# Reading a Nanobody Interface on an ArsR/SmtB Regulator

Target, an ArsR/SmtB family transcription factor from Allisonella (possibly one domain of it): MDAIVFALLCKALSDSNRVKIVELLVNGEMCGCKLLDNLQITQPTLSHHMKILSECGLVKSRRVWKNIYYSLNCETLTAFQNYVEHLKCGPSCMALAEGDLC
Binder, the starting nanobody: EVQLQASGGGLVQAGGSLRLSCAASGSSFYILSMAWYRQSPGKERELVAKSFDKSTKYADSVKGRFTISNDAAKNTVDLQMNSLKPEDTAVYYCNARALRVREDTLRLLEVWGQGTQVTVSS

Here is the predicted structure of the unmutated complex.
Amino acid sequence: MDAIVFALLCKALSDSNRVKIVELLVNGEMCGCKLLDNLQITQPTLSHHMKILSECGLVKSRRVWKNIYYSLNCETLTAFQNYVEHLKCGPSCMALAEGDLC
Amino acid sequence: EVQLQASGGGLVQAGGSLRLSCAASGSSFYILSMAWYRQSPGKERELVAKSFDKSTKYADSVKGRFTISNDAAKNTVDLQMNSLKPEDTAVYYCNARALRVREDTLRLLEVWGQGTQVTVSS
Repeated sequence: MDAIVFALLCKALSDSNRVKIVELLVNGEMCGCKLLDNLQITQPTLSHHMKILSECGLVKSRRVWKNIYYSLNCETLTAFQNYVEHLKCGPSCMALAEGDLC
Repeated sequence: EVQLQASGGGLVQAGGSLRLSCAASGSSFYILSMAWYRQSPGKERELVAKSFDKSTKYADSVKGRFTISNDAAKNTVDLQMNSLKPEDTAVYYCNARALRVREDTLRLLEVWGQGTQVTVSS
């Protein structure tokens, strides 16, 4: 993953409702109606957020008759987590922090 | 556009080996995962092997005989098929899931290659 892809994923997560949606989906898929029950937003606002999250690949959806079920996309989340794991203090930075500032 | 080019199919005797290769090409994309599927006559397409990140997943029927490997720098995935059985006869399809970057947006894509026939004779 490069910095452009990472920055665009961060942009998709730069809204508290979108973060909450991701948190709600941690334990499994949910239908849109149940997501609304846990959020203080309107149906059109939810649809907007789910479009953003789905298009960037953070969320997957499947249609069952008239209902849409959403789940996390582990492939995208794993790529995001791996990039974040590289954003840590290296030996040189840790050595400076021992004295005063990093 | 992202395109997949698969190669390496053919006819082989039972107990033999084949290596399939698949390469993704195009501009402004990041590969999330690559996989091999197969479809036998009268059956639905099934997952054979998948590679994402540093993890791999195999269908039970091919574990220990098939090995998937990827080269993220080249956007390629290979399937080494050993100890082939007549039951492995199928059309094999390469699949990729990718994020396409275009003008400050991401789009998740799923792309399929053309099938390649693998035939295992007794």

ArsR/SmtB proteins are DNA-binding repressors, many of which respond to metal ions. In the starting model, the nanobody's CDR3 lays V101 and L106 on a greasy stretch of the target's first helix (I4, V5, L8, L9), while L108 sits by the target's E55 and G57. CDR1 and CDR2 gather around the target's E75: K50 and R97 form salt bridges with it, S33 hydrogen-bonds to it, and L32 and F52 pack on it. Y30 reaches the target's M1, and D53 reaches T78 and N82.

Every structure here is modelled, and every verdict on binding is a prediction from a computed interface score, not a measurement. Residues are numbered sequentially along each chain.

## CDR1, CDR2 and the target's E75

Does L32A disrupt the binder's association with the target?

Yes, association is predicted to be severely disrupted, so the starting design remains the best design so far. L32, in CDR1, packs on the target's E75. With alanine there, the model finds no dependable placement for the binder. Alanine's much smaller side chain probably gives up too much contact surface.

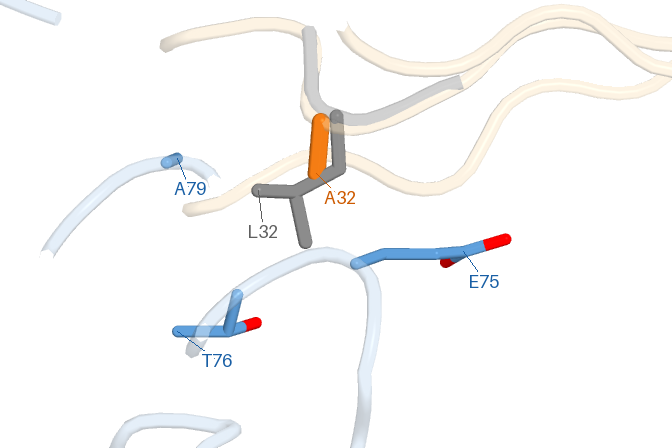
L32A in close-up, with the old side chain gray, the new one orange and the target's E75, T76 and A79 blue. The close-ups each come from a single predicted structure, whose polar contacts are dashed; the discussion ignores those that don't recur across predictions.

Is Y30I + F52N + R107V bad news for binding?

Yes, predicted binding suffers badly, and the starting design still leads. Y30 packs on the target's M1 and hydrogen-bonds to its backbone, F52 packs on E75 and T78, and R107 only grazes E55. The mutant has no trustworthy pose. Two aromatic rings and a positive charge disappear together, so the blame can't be divided.

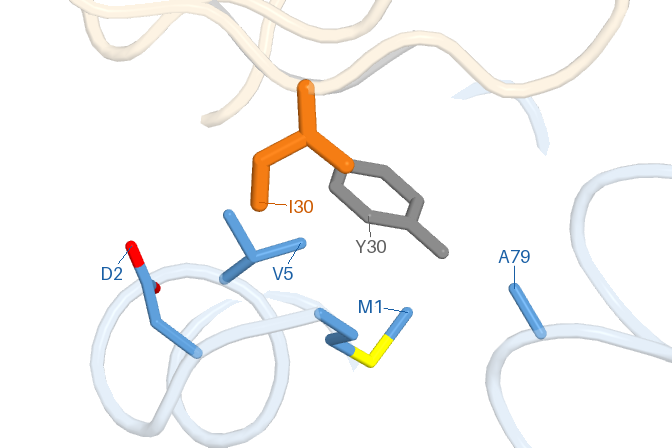
Y30I, laid onto the earlier design's pose, near the target's M1, D2, V5 and A79.

## CDR3 and the target's first helix

Can you tell me, please, whether binding to the target gets worse or better with the V101G variant?

Worse, most likely, by a plain margin in the prediction; the starting design stays in front. V101 packs on the target's I4. Glycine has no side chain to do so and leaves only faint contact with I4, V5 and L8. The binder's L99 now packs on V5, but this apparently doesn't make up for the lost valine.

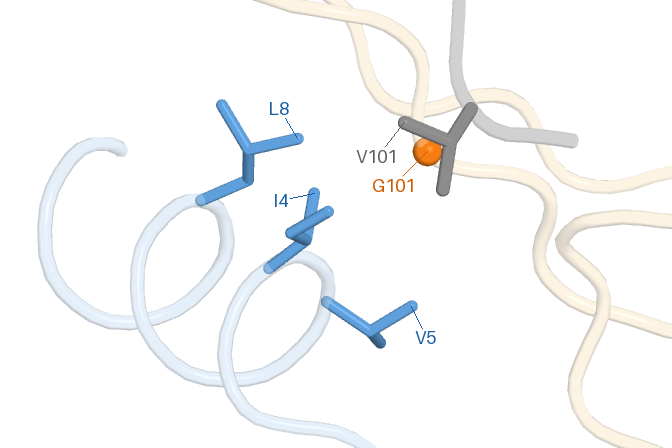
V101G beside the target's I4, V5 and L8.

Does Y30W + F52Y + D104L leave the binding affinity of the binder intact?

No, affinity is predicted to drop, and the candidate is set aside. W30 still packs on the target's M1 but loses the hydrogen bond to its backbone. Y52 keeps F52's packing on E75 and T78, residue 104 grazes L8 before and after, and the binder's S33 gains packing on E75. The lost hydrogen bond may contribute, but with three mutations at once that remains a guess.

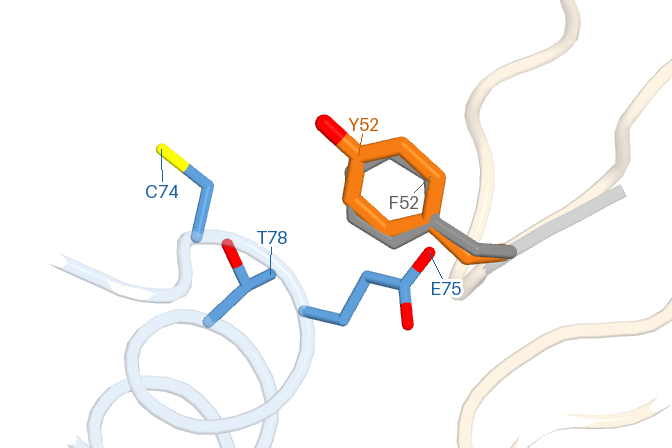
F52Y beside the target's C74, E75 and T78.

Does the T105S variant outperform the best design so far at binding?

No, the two are predicted to perform about alike, so the starting design is kept. T105 sits in CDR3 and makes only slight contact with the target's L8, as does S105. Serine is also small and polar, so little changes.

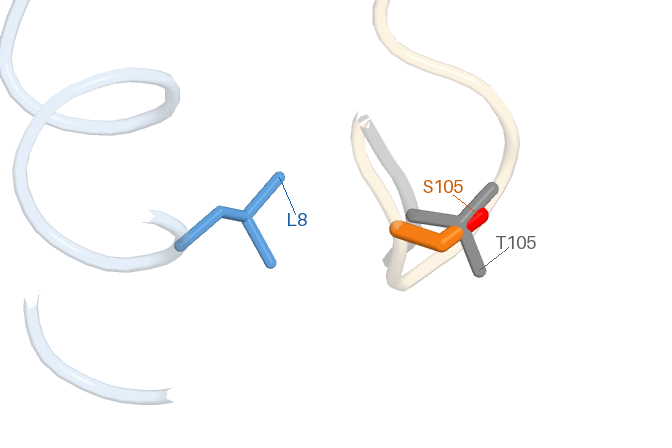
T105S beside the target's L8.

## Position 97 and the body of CDR3

Does R97N disrupt the binder's association with the target?

No, association is predicted to be promoted, and R97N becomes the best design so far. R97, at the start of CDR3, forms a salt bridge with the target's E75; N97 replaces it with a hydrogen bond. That looks like a step down on paper. One possible reason is that K50 already offers E75 a positive charge, leaving a smaller polar partner sufficient here.

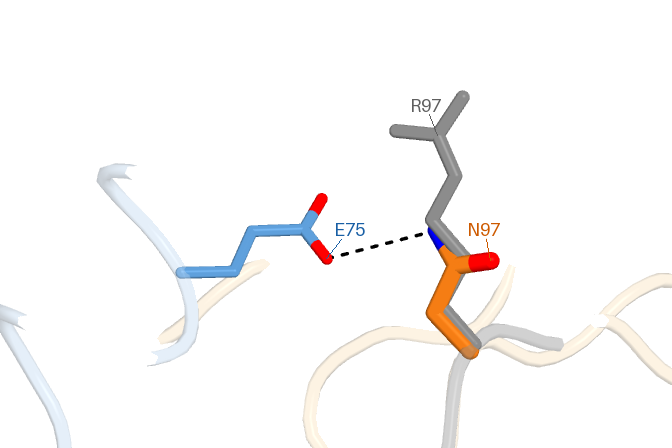
R97N beside the target's E75.

Is L99G, added to that design, bad news for binding?

Yes, predicted binding falls steeply, and the R97N design stays the best so far. L99 makes only light contact with the target's V5, C56, G57 and T76, yet without it the model can't place the binder with confidence. Those contacts alone hardly explain so large a loss; glycine's flexibility may also unsettle the loop.

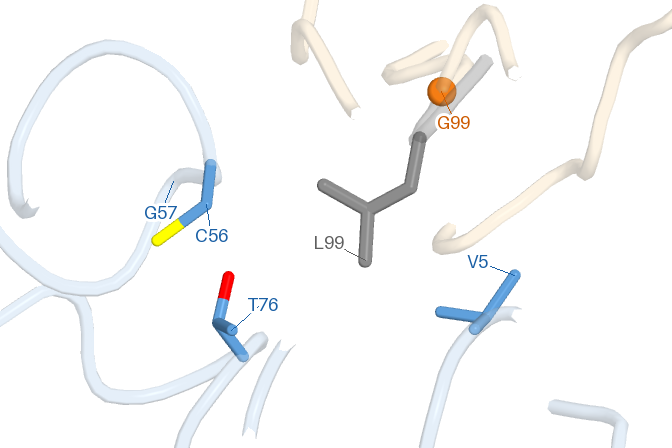
L99G beside the target's V5, C56, G57 and T76.

Can you tell me, please, whether binding to the target gets worse or better with the N97F variant?

Worse, most likely, according to the model, so N97 is retained. Its hydrogen bond to the target's E75 is gone, and F97 merely skims that residue. Phenylalanine's side chain is nonpolar and can't hydrogen-bond to an acid, which probably accounts for the drop.

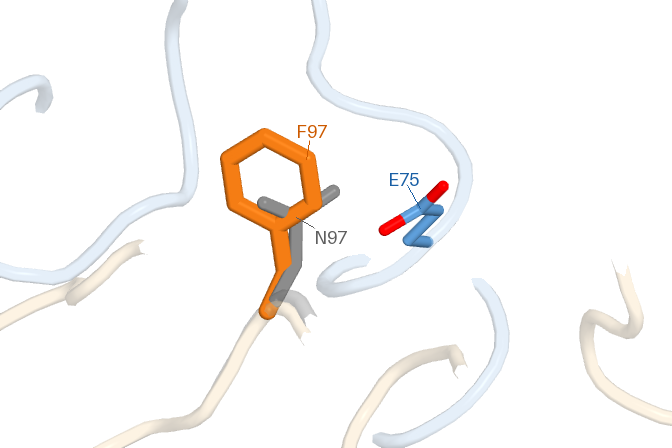
N97F beside the target's E75.

Does F52L + V101T + T105R leave the binding affinity of the binder intact?

No, affinity is predicted to drop, and the R97N design holds its place. F52 packs on the target's C74, E75 and T78, but L52 reaches only E75. T101 packs on V5 instead of I4, and residue 105 still just grazes L8. The binder's R107 gains a salt bridge with E55, which evidently isn't enough. The smaller, non-aromatic L52 may matter, but the three mutations aren't separated.

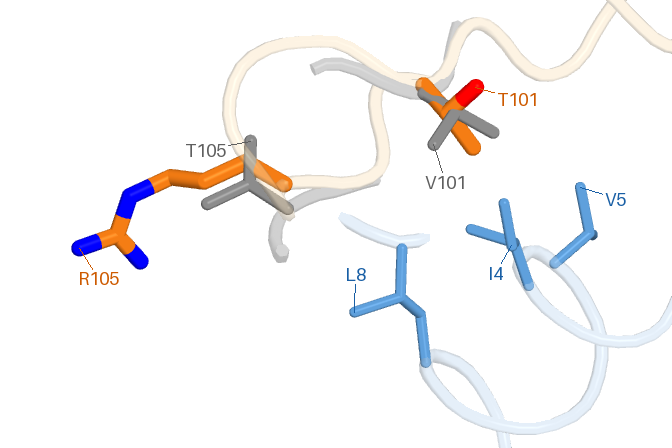
V101T and T105R beside the target's I4, V5 and L8.

## Position 108 and the far side of CDR3

Does the L108Y variant outperform the best design so far at binding?

Yes, it is predicted to outperform it, and it takes over as the best design so far. At the end of CDR3, residue 108 keeps its backbone-to-backbone hydrogen bond with the target's E55 and its packing on G57. Y108 also packs on K60 and N73. Tyrosine's larger, aromatic side chain likely earns the gain, even though Y30 loses packing on A79 and F52 on C74.

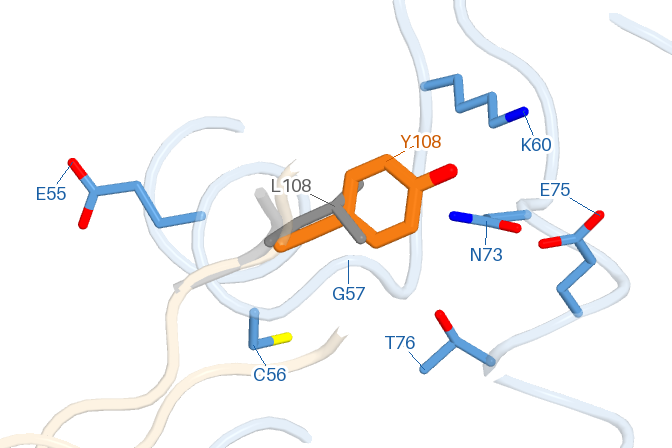
L108Y among target residues including E55, G57, K60 and N73.

Does K57E + R100A + E103G disrupt the binder's association with the target?

No, association is again predicted to be promoted, and all three mutations are carried forward. K57 is in CDR2; R100 and E103 are in CDR3. None of them has a steady contact with the target before or after, so the contacts don't explain the gain, and nothing shows which mutation brings it.

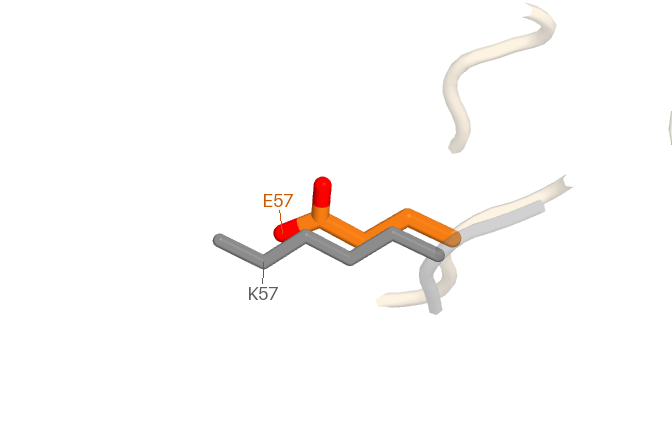
K57E, with no target residue close enough to be drawn.

## Positions 30, 52 and 108 together

Is Y30R bad news for binding?

Yes, predicted binding suffers, and Y30 stays. Here Y30 packs on the target's M1 and A79. R30 swaps those contacts for packing on D2 and V5 and a salt bridge with D2, while the binder's N97 gains packing on E75. The new charge pair seems not to repay the lost aromatic packing.

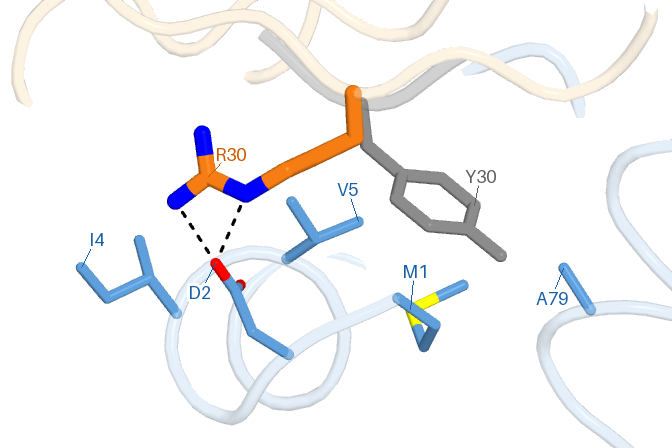
Y30R among the target's M1, D2, I4, V5 and A79.

Can you tell me, please, whether binding to the target gets worse or better with the F52W + A98V + T105H variant?

Most likely neither: the prediction is about level, so the best design so far is unchanged. W52 adds C74 to F52's packing on the target's E75 and T78, but Y108 loses its packing on K60. Residue 98 has no steady contact either way, and residue 105 still only brushes L8. The gain and the loss may roughly cancel.

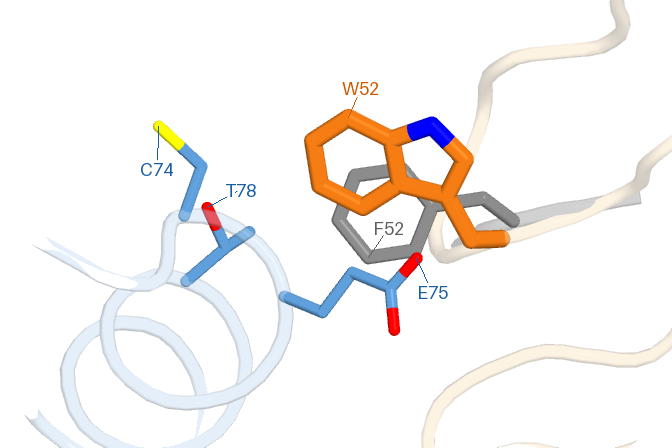
F52W, from the triple mutant, beside the target's C74, E75 and T78.

Does Y30R + L32P + Y108S leave the binding affinity of the binder intact?

No, affinity is predicted to drop drastically, and the candidate is dropped. Y30 packs on the target's M1 and A79, L32 on E75 and T76, and Y108 on G57, K60 and N73. The mutant has no reliable pose. Three sizeable contact-making side chains go at once, so their shares can't be told apart.

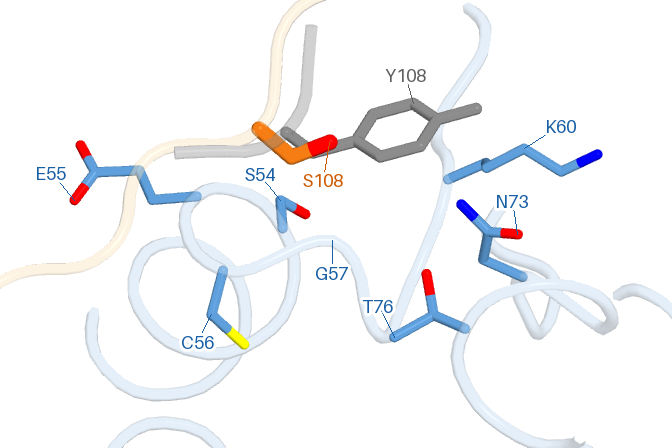
Y108S among target residues including E55, G57, K60 and N73.

Does the F52W variant, with no other mutation, outperform the best design so far at binding?

No, they are predicted to perform about alike, and F52 is kept. W52 again adds packing on the target's C74, and Y108 again loses K60. A larger aromatic ring is evidently tolerated here, without a net gain.

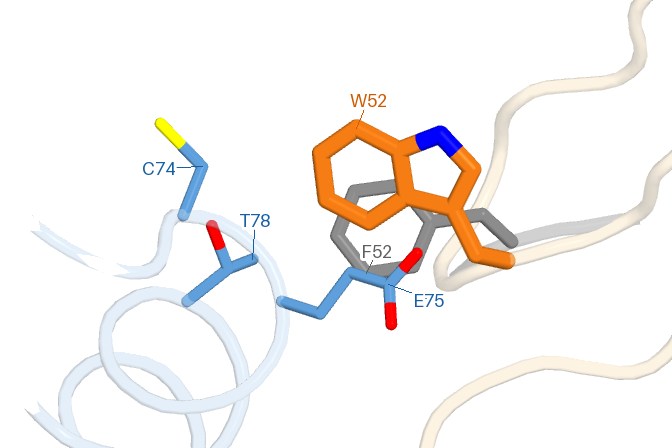
F52W alone beside the target's C74, E75 and T78.

Does Y108K disrupt the binder's association with the target?

Yes, association is predicted to be disrupted, so Y108 stays. K108 keeps the backbone hydrogen bond with the target's E55 and the packing on G57, but loses K60 and N73. Elsewhere, Y30 gains packing on V5, while L32 loses T76 and N97 loses its hydrogen bond to E75. Lysine lacks an aromatic ring and carries the same charge as K60, a likely poor match.

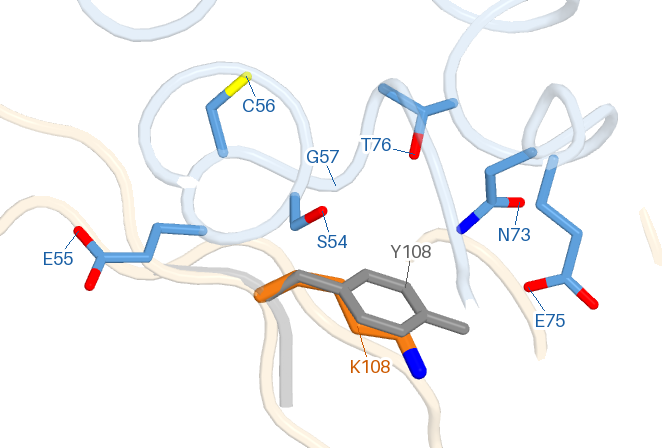
Y108K among target residues including E55, G57, N73 and E75.

## The finished design

The overall best is the design carrying R97N, L108Y, K57E, R100A and E103G. It is predicted to bind far better than the start, with a confidently modelled interface.

Final binder sequence: EVQLQASGGGLVQAGGSLRLSCAASGSSFYILSMAWYRQSPGKERELVAKSFDKSTEYADSVKGRFTISNDAAKNTVDLQMNSLKPEDTAVYYCNANALAVRGDTLRYLEVWGQGTQVTVSS

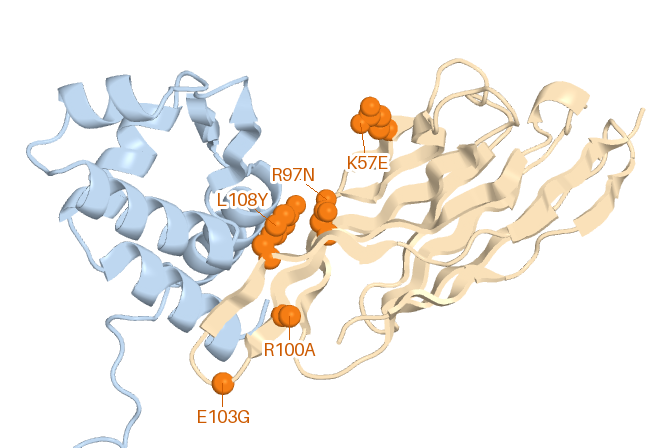
The whole final complex, with the target pale blue, the binder pale orange and the side chains that differ from the start as orange spheres.

## What this target wants from a binder

The predictions favor a greasy CDR3 against the target's first helix. V101 should keep its side chain, since glycine is worse there, and L99 matters more than its light contacts suggest. L106 covers V5, L8, L9 and C56, but is never varied. At 105, serine changes little.

Around E75, the predictions favor a full-sized hydrophobic residue at 32 and a small polar one at 97, where asparagine does better than arginine or phenylalanine. K50, S33 and D53 also hold polar contacts in the final model, though no mutation tests them.

Aromatic side chains suit the edges. Tyrosine at 108 beats leucine and lysine, and tyrosine at 30 beats arginine. At 52, phenylalanine and tryptophan are about equal; asparagine, leucine and tyrosine appear only in losing combinations, so their own effects stay open.

What to avoid, then, is trimming the hydrophobic residues at 32, 99 and 101, putting a positive charge at 30 or 108, or trusting a new salt bridge to repay lost packing. The joint gain from K57E + R100A + E103G is a reminder that contacts don't explain everything.